Engineer: What surface of the target does the binder cover?

Analyst: It covers a face of strands and neighbouring loops on a DUF11 domain-containing protein from a Euryarchaeota archaeon, where hydrophobic side chains lie among charged ones. The binder is a nanobody. All structures and binding effects here are computed estimates, which experiments would have to confirm.

Engineer: Here are the sequences, each numbered straight along its chain, with no antibody numbering scheme.

Target: MSFLEGIEKQEVPPPEPPRPTVKAPPGTFGLKVELKGADATTLTAGTSQDFEVLITNTGHEDDTIRVRVDLLYGTQETELPEWTVKVHGIEDKAWDVTFTKIYEKEIRLIAGGTRELTVAVTCPRGARFGDKVNVVVTGISSSDPDVQAKGNITAAARSAVVAVKTSIGHERTRRRTSGFSASSPPPRSAVTCSSRA

Starting nanobody: EVQLQASGGGLVQAGGSLRLSCAASGSNFYVLSWAWYRQSPGKERELVAKSQGERTGYADSVKGRFTISNDAAKNTVDLQMNSLKPEDTAVYYCNAIVSSTKDISDPTDNVWGQGTQVTVSS

Computed backbone of the complex, before any changes:
């Protein structure tokens, strides 16, 4: 017997043409992305917190899920130090996520199956009070791309020096005094000086 | 409803340049971030560049050749593509993350523009 004879002897039916894309009934594919425990925190500069994220196939069929982790920074326009985000639980080594490097990998989930990821968020050592990031974990069904789910982790930096000194009530609503530490113009120094020299 | 309108694609020789533009229109919205994606035949859509305020990021395959820039006053984003290679041939899509507020913790929507073909001939 030969390989060529075994393969070429049988009339093999032509492969079926690809089926047209048909949208599956509602509920055939489904996803849920949940935070197990905390979904928000404040962090002292240089410290970290782990967040547990569950991705569940809530549909009736097995599915391949694209898992994407993105960073969305607060609306501050100044130069900001980068937050460090590491994702564990899909591959042996953790993946770093930065603004410029998106974590995106596929996982296979049976119907009803769940995968747990650990997302480690580190506040940078140079962070300033109110610096913040939203870590967005998105699952996307490969079988039906309209089936998506996402979870959010919001982390904000705490500045012990400034926040401790000005955290008593009036700082959270009064912003006119914070201008003194920048090159803000002195508002009241000019007008009523009468020099009698 | 927010809509994105992309323009600027076309045919160019390898080593050439193109500039893509995308404008967002609608009412009562803020664009929180912009991205450009591309899709070649038989491949999945991939991120090319993204921008949020002054922050920018690029896929490794385009670093140093492509520049993303945004204009918050005009609600536009551009992608300047220099030193183009045949492997940059793809349909390019602009994407925006939008919200009714500026708070990144509030609900957001992803909005996609229609694709614009970029073809780089060798």
């Amino acid at each position: 017997m030969s390989f060529l004879e075994g393969i070429e002897k049988q009339e093999v039916p032509p492969p079926e043409p690809p089926r047209p894309t048909v949208k599956a009934p509602p509920g055939t594919f489904g996803l849920k992305v949940e935070l197990k425990g905390a979904d928000a925190t404040t962090l002292t500069a240089g410290t970290s917190q782990d967040f547990e994220v569950l991705i569940t196939n809530t549909g009736h069929e097995d599915d391949t899920i694209r898992v994407r982790v993105d960073l969305l920074y607060g609306t501050q326009e100044t130069e900001l130090p980068e937050w460090t985000v590491k994702v564990h639980g899909i591959e042996d080594k953790a993946w770093d996520v930065t603004f410029t490097k998106i974590y995106e990998k596929e996982i296979r989930l049976i119907a009803g199956g769940t995968r747990e990821l650990t997302v480690a968020v580190t506040c940078p050592r140079g962070a300033r009070f109110g610096d913040k990031v939203n870590v967005v974990v998105t699952g996307i069904s490969s079988s039906d791309p309209d089936v998506q789910a996402k979870g959010n982790i919001t982390a904000a930096a705490r500045s012990a020096v400034v926040a401790v000194k000005t955290s008593i009530g009036h700082e959270r609503t009064r912003r006119r005094t914070s201008g003194f530490s920048a090159s803000s113009p002195p508002p009241r120094s000019a007008v009523t000086c009468s020099s009698r020299a | 409803e927010v809509q994105l309108q992309a323009s600027g694609g076309g045919l160019v020789q390898a080593g050439g340049s193109l500039r893509l533009s995308c404008a967002a229109s609608g009412s009562n919205f803020y664009v929180l971030s912009w991205a450009w994606y591309r899709q070649s035949p038989g491949k999945e859509r991939e991120l090319v560049a993204k921008s949020q305020g002054e922050r920018t990021g690029y896929a490794d395959s385009v670093k140093g050749r492509f520049t993303i820039s945004n204009d918050a006053a005009k609600n536009t984003v551009d992608l300047q593509m220099n030193s183009l290679k045949p492997e940059d041939t793809a349909v390019y899509y602009c994407n925006a993350i939008v919200s009714s507020t500026k708070d990144i913790s509030d609900p957001t929507d992803n909005v996609w523009g229609q694709g614009t073909q970029v073809t780089v001939s060798s």

How do they meet?

Analyst: In the nanobody's CDR2 loop, Lys50, Gln52 and Arg55 gather around target Phe99, with Gln52 and Arg55 also against target Tyr73. In CDR3, Asp103 forms a salt bridge with target Lys132, and Ile104 makes a backbone hydrogen bond to target Asn134. Framework residue Leu47 rests on target Ile102.

Engineer: What does T56I, in CDR2, do?

Analyst: It is predicted to be harmless. Thr56 only grazes target Phe99 and Thr100, and isoleucine just brushes Phe99. Binder Ser105 gains contact with target Thr154, but the added hydrophobic bulk at 56 seems to find little to cover. The starting sequence remains the working design.

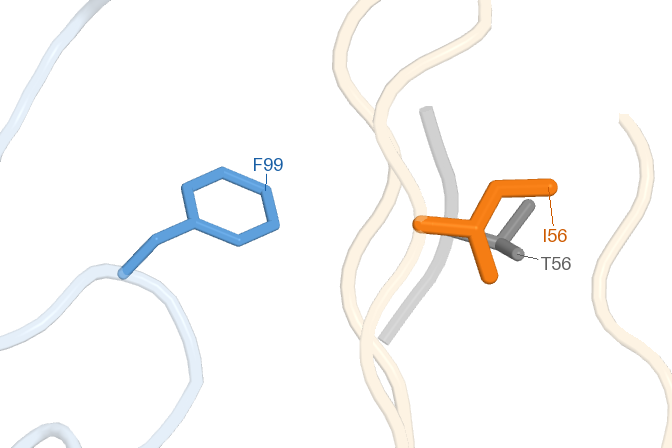
T56I near target Phe99, with the old side chain in gray, the new one in orange and the target's residues in blue. Each close-up shows one of several predicted models, with close polar atoms joined by dashes; some don't hold up in repeat predictions, and the text doesn't count them.

Engineer: What about K50F, E54H and T56Y together, all in CDR2?

Analyst: That variant is predicted to weaken binding. In the working design, Lys50 lies against target Phe99, Glu54 has no stable contact and Thr56 is peripheral. The variant has no reliable modelled placement, so I can't describe its new contacts or blame any one substitution. None is kept.

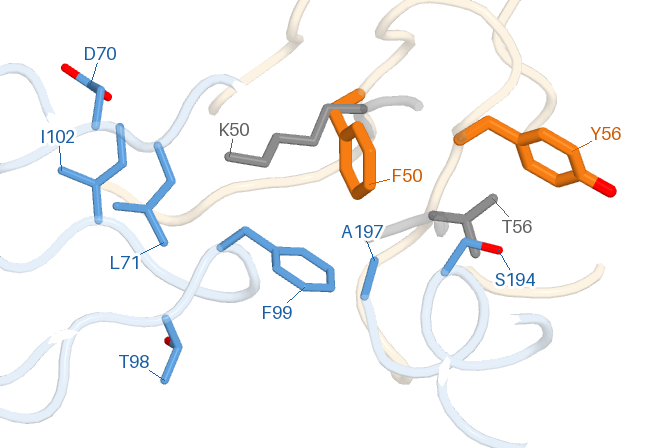
K50F and T56Y, with target residues including Asp70, Leu71, Phe99 and Ile102.

Engineer: And R55E on its own, in the same loop?

Analyst: It is predicted to be very harmful. Arg55 lies against target Tyr73 and Phe99, whereas with glutamate the binder's position becomes uncertain. The nearby target loop carries Glu77, Glu79 and Glu82, so a plausible reading is that a shorter, negative side chain both covers the rings poorly and is repelled. Arginine stays.

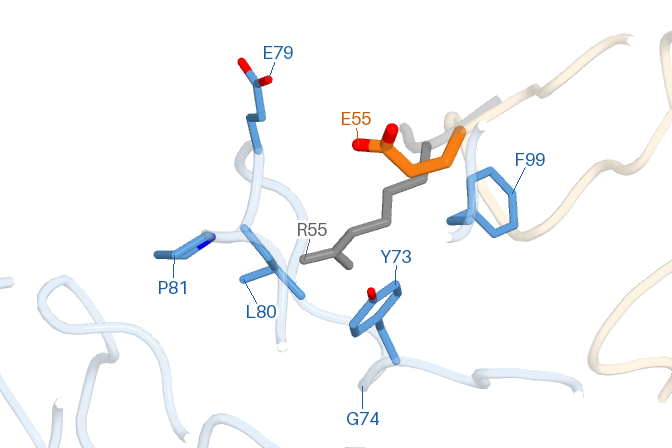
R55E, with target residues including Tyr73, Glu79, Leu80 and Phe99.

Engineer: How does R55W compare with the working design?

Analyst: This substitution is predicted to be harmless. Tryptophan meets the same target rings, Tyr73 and Phe99. The binder shifts, and its framework Tyr37 gains contact with target Arg68 and a hydrogen bond to target Glu104. I infer that positive charge is dispensable at 55 if the side chain is large enough to cover those rings. With no clear gain, the working design is unchanged.

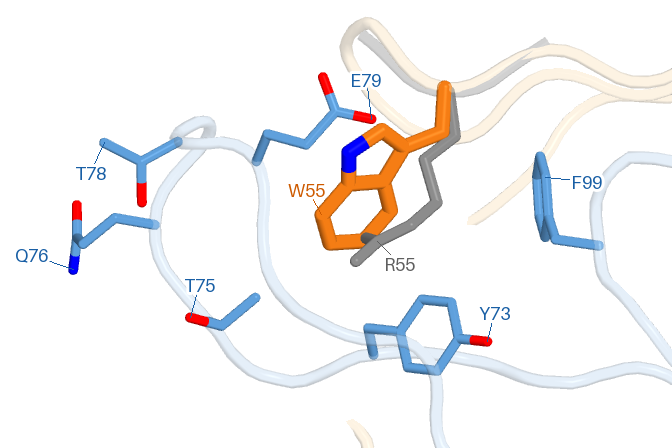
R55W, with target residues including Tyr73, Thr75, Glu79 and Phe99.

Engineer: What happens with D103G, in CDR3?

Analyst: Binding is predicted to stay about the same. The salt bridge from Asp103 to target Lys132 disappears, and glycine makes no lasting contact in its place. Ion pairs exposed to water often contribute little, which may be the case here. Asp103 remains.

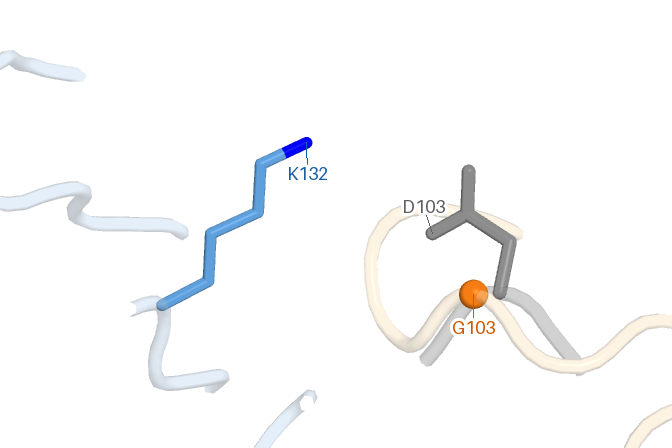
D103G beside target Lys132.

Engineer: And N110D, further along CDR3?

Analyst: N110D is predicted to strengthen binding. Asn110 only skims target Lys150, while aspartate forms a salt bridge with target Arg68. The two side chains are nearly the same size, so the likely benefit is a negative charge placed by two basic residues. Binder Arg55 also gains a hydrogen bond to the backbone of target Leu80. This becomes the working design.

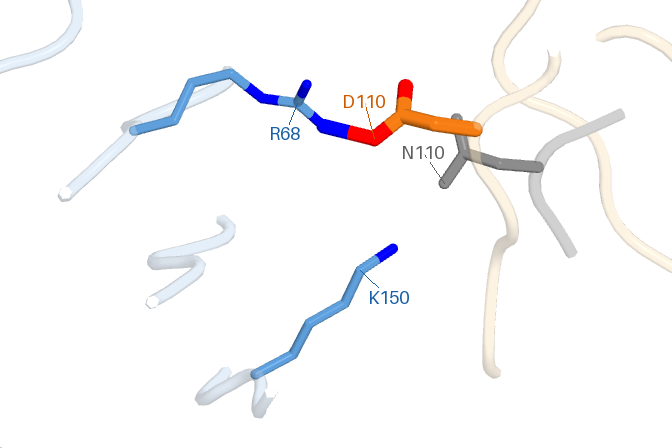
N110D with target Arg68 and Lys150.

Engineer: On that background, what does R55Q do?

Analyst: It is predicted to impair binding. Arginine lies against target Tyr73 and Phe99 and bonds to the Leu80 backbone, but glutamine makes only glancing contact with target Tyr73, Glu77 and Leu80. Since tryptophan is tolerated on the earlier background, lost reach and surface area explain this better than lost charge alone. Arg55 is retained.

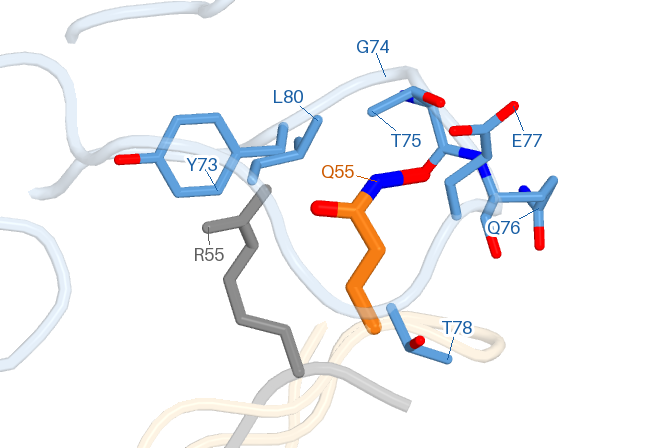
R55Q, with target residues including Tyr73, Glu77 and Leu80.

Engineer: What about its neighbour, with E54G?

Analyst: The predicted effect is neutral. Neither glutamate nor glycine holds a steady contact with the target, so there appears to be little to lose. The binder shifts and its Ile104 leaves target Gly74, without evident cost. The working design keeps Glu54.

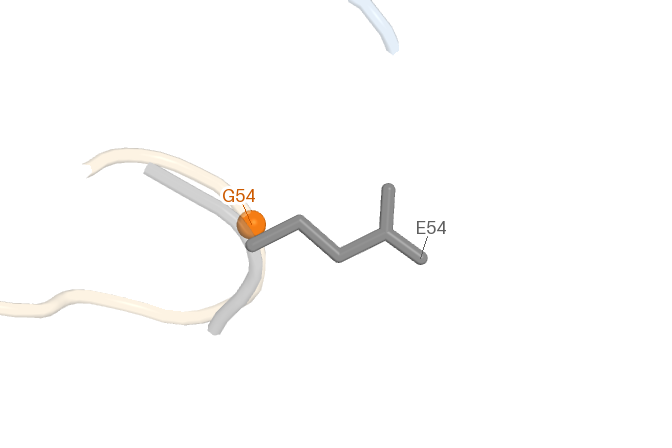
E54G, with no target residue close enough to be drawn.

Engineer: How does T108V, in CDR3, fare?

Analyst: It is predicted to be helpful. In the working design, Thr108 sits only loosely by target Leu72 and Lys150, whereas valine nestles against target Leu72 and Val136. Valine has threonine's shape with a methyl in place of the hydroxyl, which probably suits this hydrophobic patch better. The gain comes even though binder Arg55 loses its hydrogen bond to target Leu80. Val108 joins Asp110 in the working design.

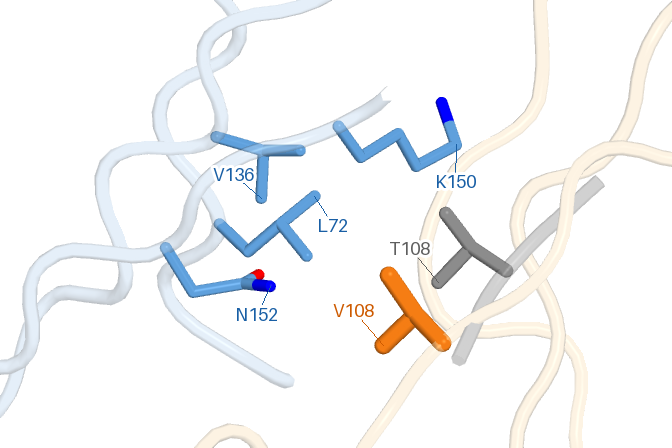
T108V with target Leu72, Val136, Lys150 and Asn152.

Engineer: What if R55T in CDR2 is combined with D106N and D110F in CDR3?

Analyst: Together they are predicted to weaken binding greatly. Position 55 gives up target Tyr73 and Phe99 for Leu80. Position 106 stays marginal, near target Asn134 and now Asn152. Asp110, which by now bridges to both target Arg68 and Lys150, becomes a phenylalanine lying against target Arg68, Asp70 and Val136. Binder Asp109 picks up a salt bridge to Lys150, apparently without making up the loss. The changes at 55 and 110 are both suspects, but this variant can't separate them, and it is dropped.

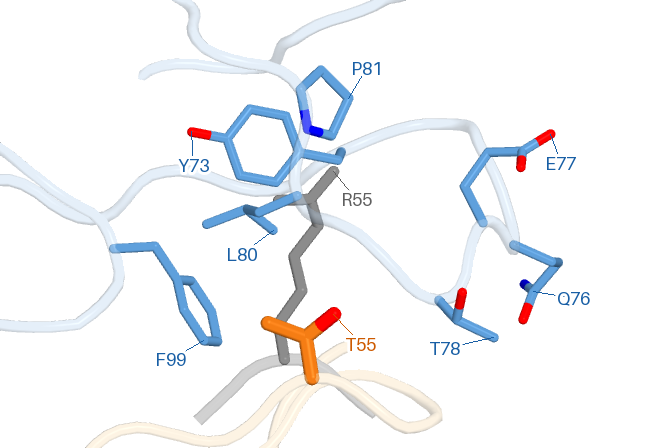
R55T, with target residues including Tyr73, Leu80 and Phe99.

Engineer: And R55V and T56F in CDR2, with I97H in CDR3?

Analyst: This set is predicted to be strongly harmful. Val55 loses target Tyr73 and only brushes target Thr78 and Phe99, and Phe56 stays as peripheral as threonine. His97 keeps isoleucine's contacts with target Asp70 and Leu72 and adds a hydrogen bond to Asp70. The binder shifts, and its Asp110 loses the salt bridge to target Lys150. A short side chain at 55 fits the earlier pattern, though the other substitutions may share the blame. None is carried forward.

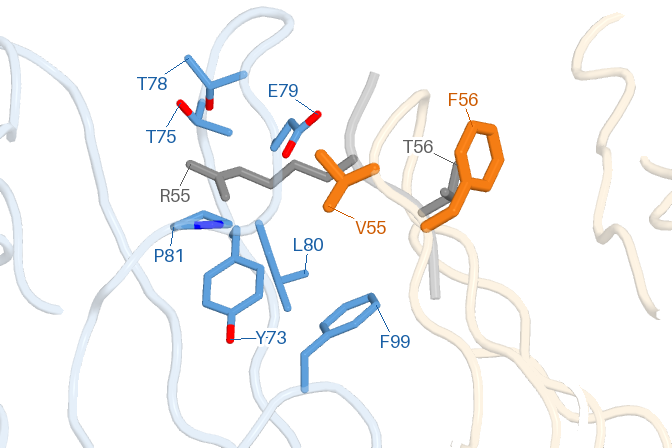
R55V and T56F, with target residues including Tyr73, Thr78 and Phe99.

Engineer: What does L32Q do, over in CDR1?

Analyst: It is predicted to be harmless. Leu32 is only just in touch with target Leu72, and glutamine sits more closely against it. Closer contact may be offset by greater polarity, though the contacts don't settle that. The working design stays as it is.

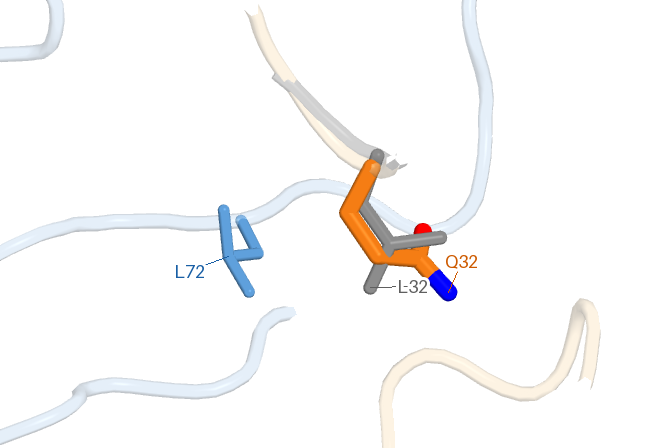
L32Q beside target Leu72.

Engineer: What about D110F by itself?

Analyst: Alone, it is predicted to impair binding. Phenylalanine spreads over target Arg68, Asp70, Val136 and Lys150, but cannot form aspartate's salt bridges with Arg68 and Lys150. Taken with N110D, this suggests that complementary charge matters more here than covered area. Asp110 stays.

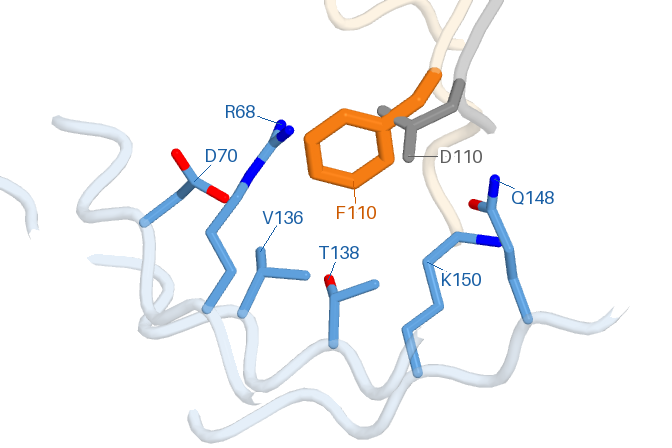
D110F, with target residues including Arg68, Asp70, Val136 and Lys150.

Engineer: How about L32Q, E54R and I104V together, one in each CDR?

Analyst: The combination is predicted to improve binding. Gln32 lightly contacts target Leu72, Gly74 and Thr75. Where Glu54 only grazes target Thr78, Arg54 lies along target Glu77 and hydrogen-bonds to its backbone. Val104 keeps isoleucine's backbone bond to target Asn134 and its contacts with Gly74 and Lys132, gaining Leu72 while giving up Tyr73 and Val133.

The binder shifts, restoring the bond from its Arg55 to target Leu80 but bringing its Asp110 near the like-charged target Asp70. A positive residue beside the acidic loop is an appealing explanation, and L32Q alone has no clear effect, yet nothing isolates E54R or I104V. All three enter the working design.

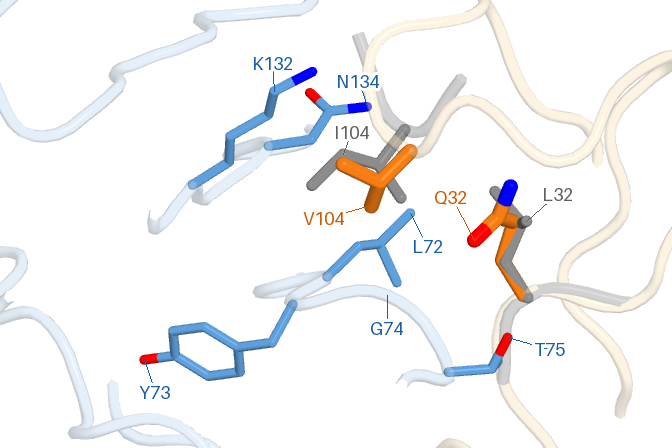
I104V and L32Q, with target residues including Leu72, Gly74, Lys132 and Asn134.

Engineer: And Q52F and R55E in CDR2, with S105W in CDR3?

Analyst: They are predicted to impair binding severely. Gln52 hydrogen-bonds to the backbone of target Leu71 and Tyr73 and touches Leu72 and Phe99, while phenylalanine only rests against Tyr73. Glu55 loses arginine's hold on target Tyr73, Leu80 and Phe99, and a salt bridge with target Glu82 becomes a meeting of like charges.

Trp105 extends serine's contact with target Thr154 to Lys132, Ala155, Ala156 and Pro187, and bonds to the Val133 backbone. But the binder shifts, parting its Leu47 from target Thr100, Lys50 from target Phe99 and Val108 from target Val136. R55E is a likely contributor given its earlier result, and the other two can't be judged separately. The variant is not kept.

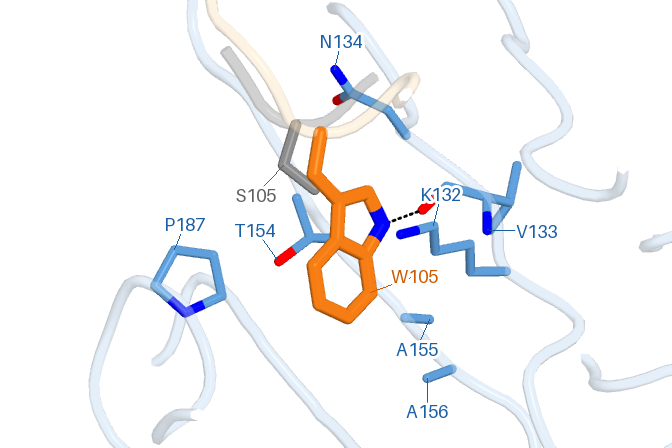
S105W, with target residues including Lys132, Val133, Thr154 and Pro187.

Engineer: Which design comes out best overall?

Analyst: The one carrying L32Q, E54R, I104V, T108V and N110D. It is predicted to bind far better than the starting nanobody, and its interface is modelled with confidence.

Final nanobody: EVQLQASGGGLVQAGGSLRLSCAASGSNFYVQSWAWYRQSPGKERELVAKSQGRRTGYADSVKGRFTISNDAAKNTVDLQMNSLKPEDTAVYYCNAIVSSTKDVSDPVDDVWGQGTQVTVSS

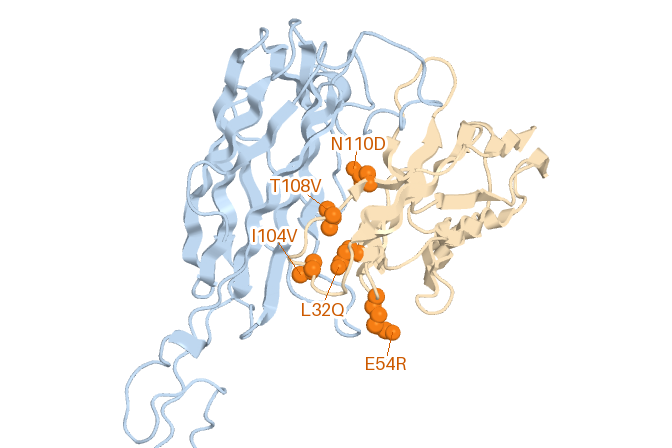
The whole final complex, with the target in pale blue, the binder in pale orange and the side chains that differ from the start as orange spheres.

Engineer: So what does this target want from a binder?

Analyst: The predictions favor a large side chain at binder position 55 to cover target Tyr73 and Phe99. Arginine does so and can also reach target Leu80 and Glu82, and tryptophan is tolerated. They favor a small hydrophobic residue at 108 against target Leu72 and Val136, and aspartate at 110 by target Arg68 and Lys150.

With less direct evidence, they support keeping binder Lys50 by target Asp70 and Phe99, Gln52 bonded to the target backbone, and Arg54 and Val104 as part of their combination. Binder positions 32, 56 and 103 appear more forgiving.

They argue against acidic or shorter side chains at 55, and against trading the charge at 110 for aromatic bulk. More contact at one position is not enough to expect stronger binding, especially when those anchoring interactions are lost.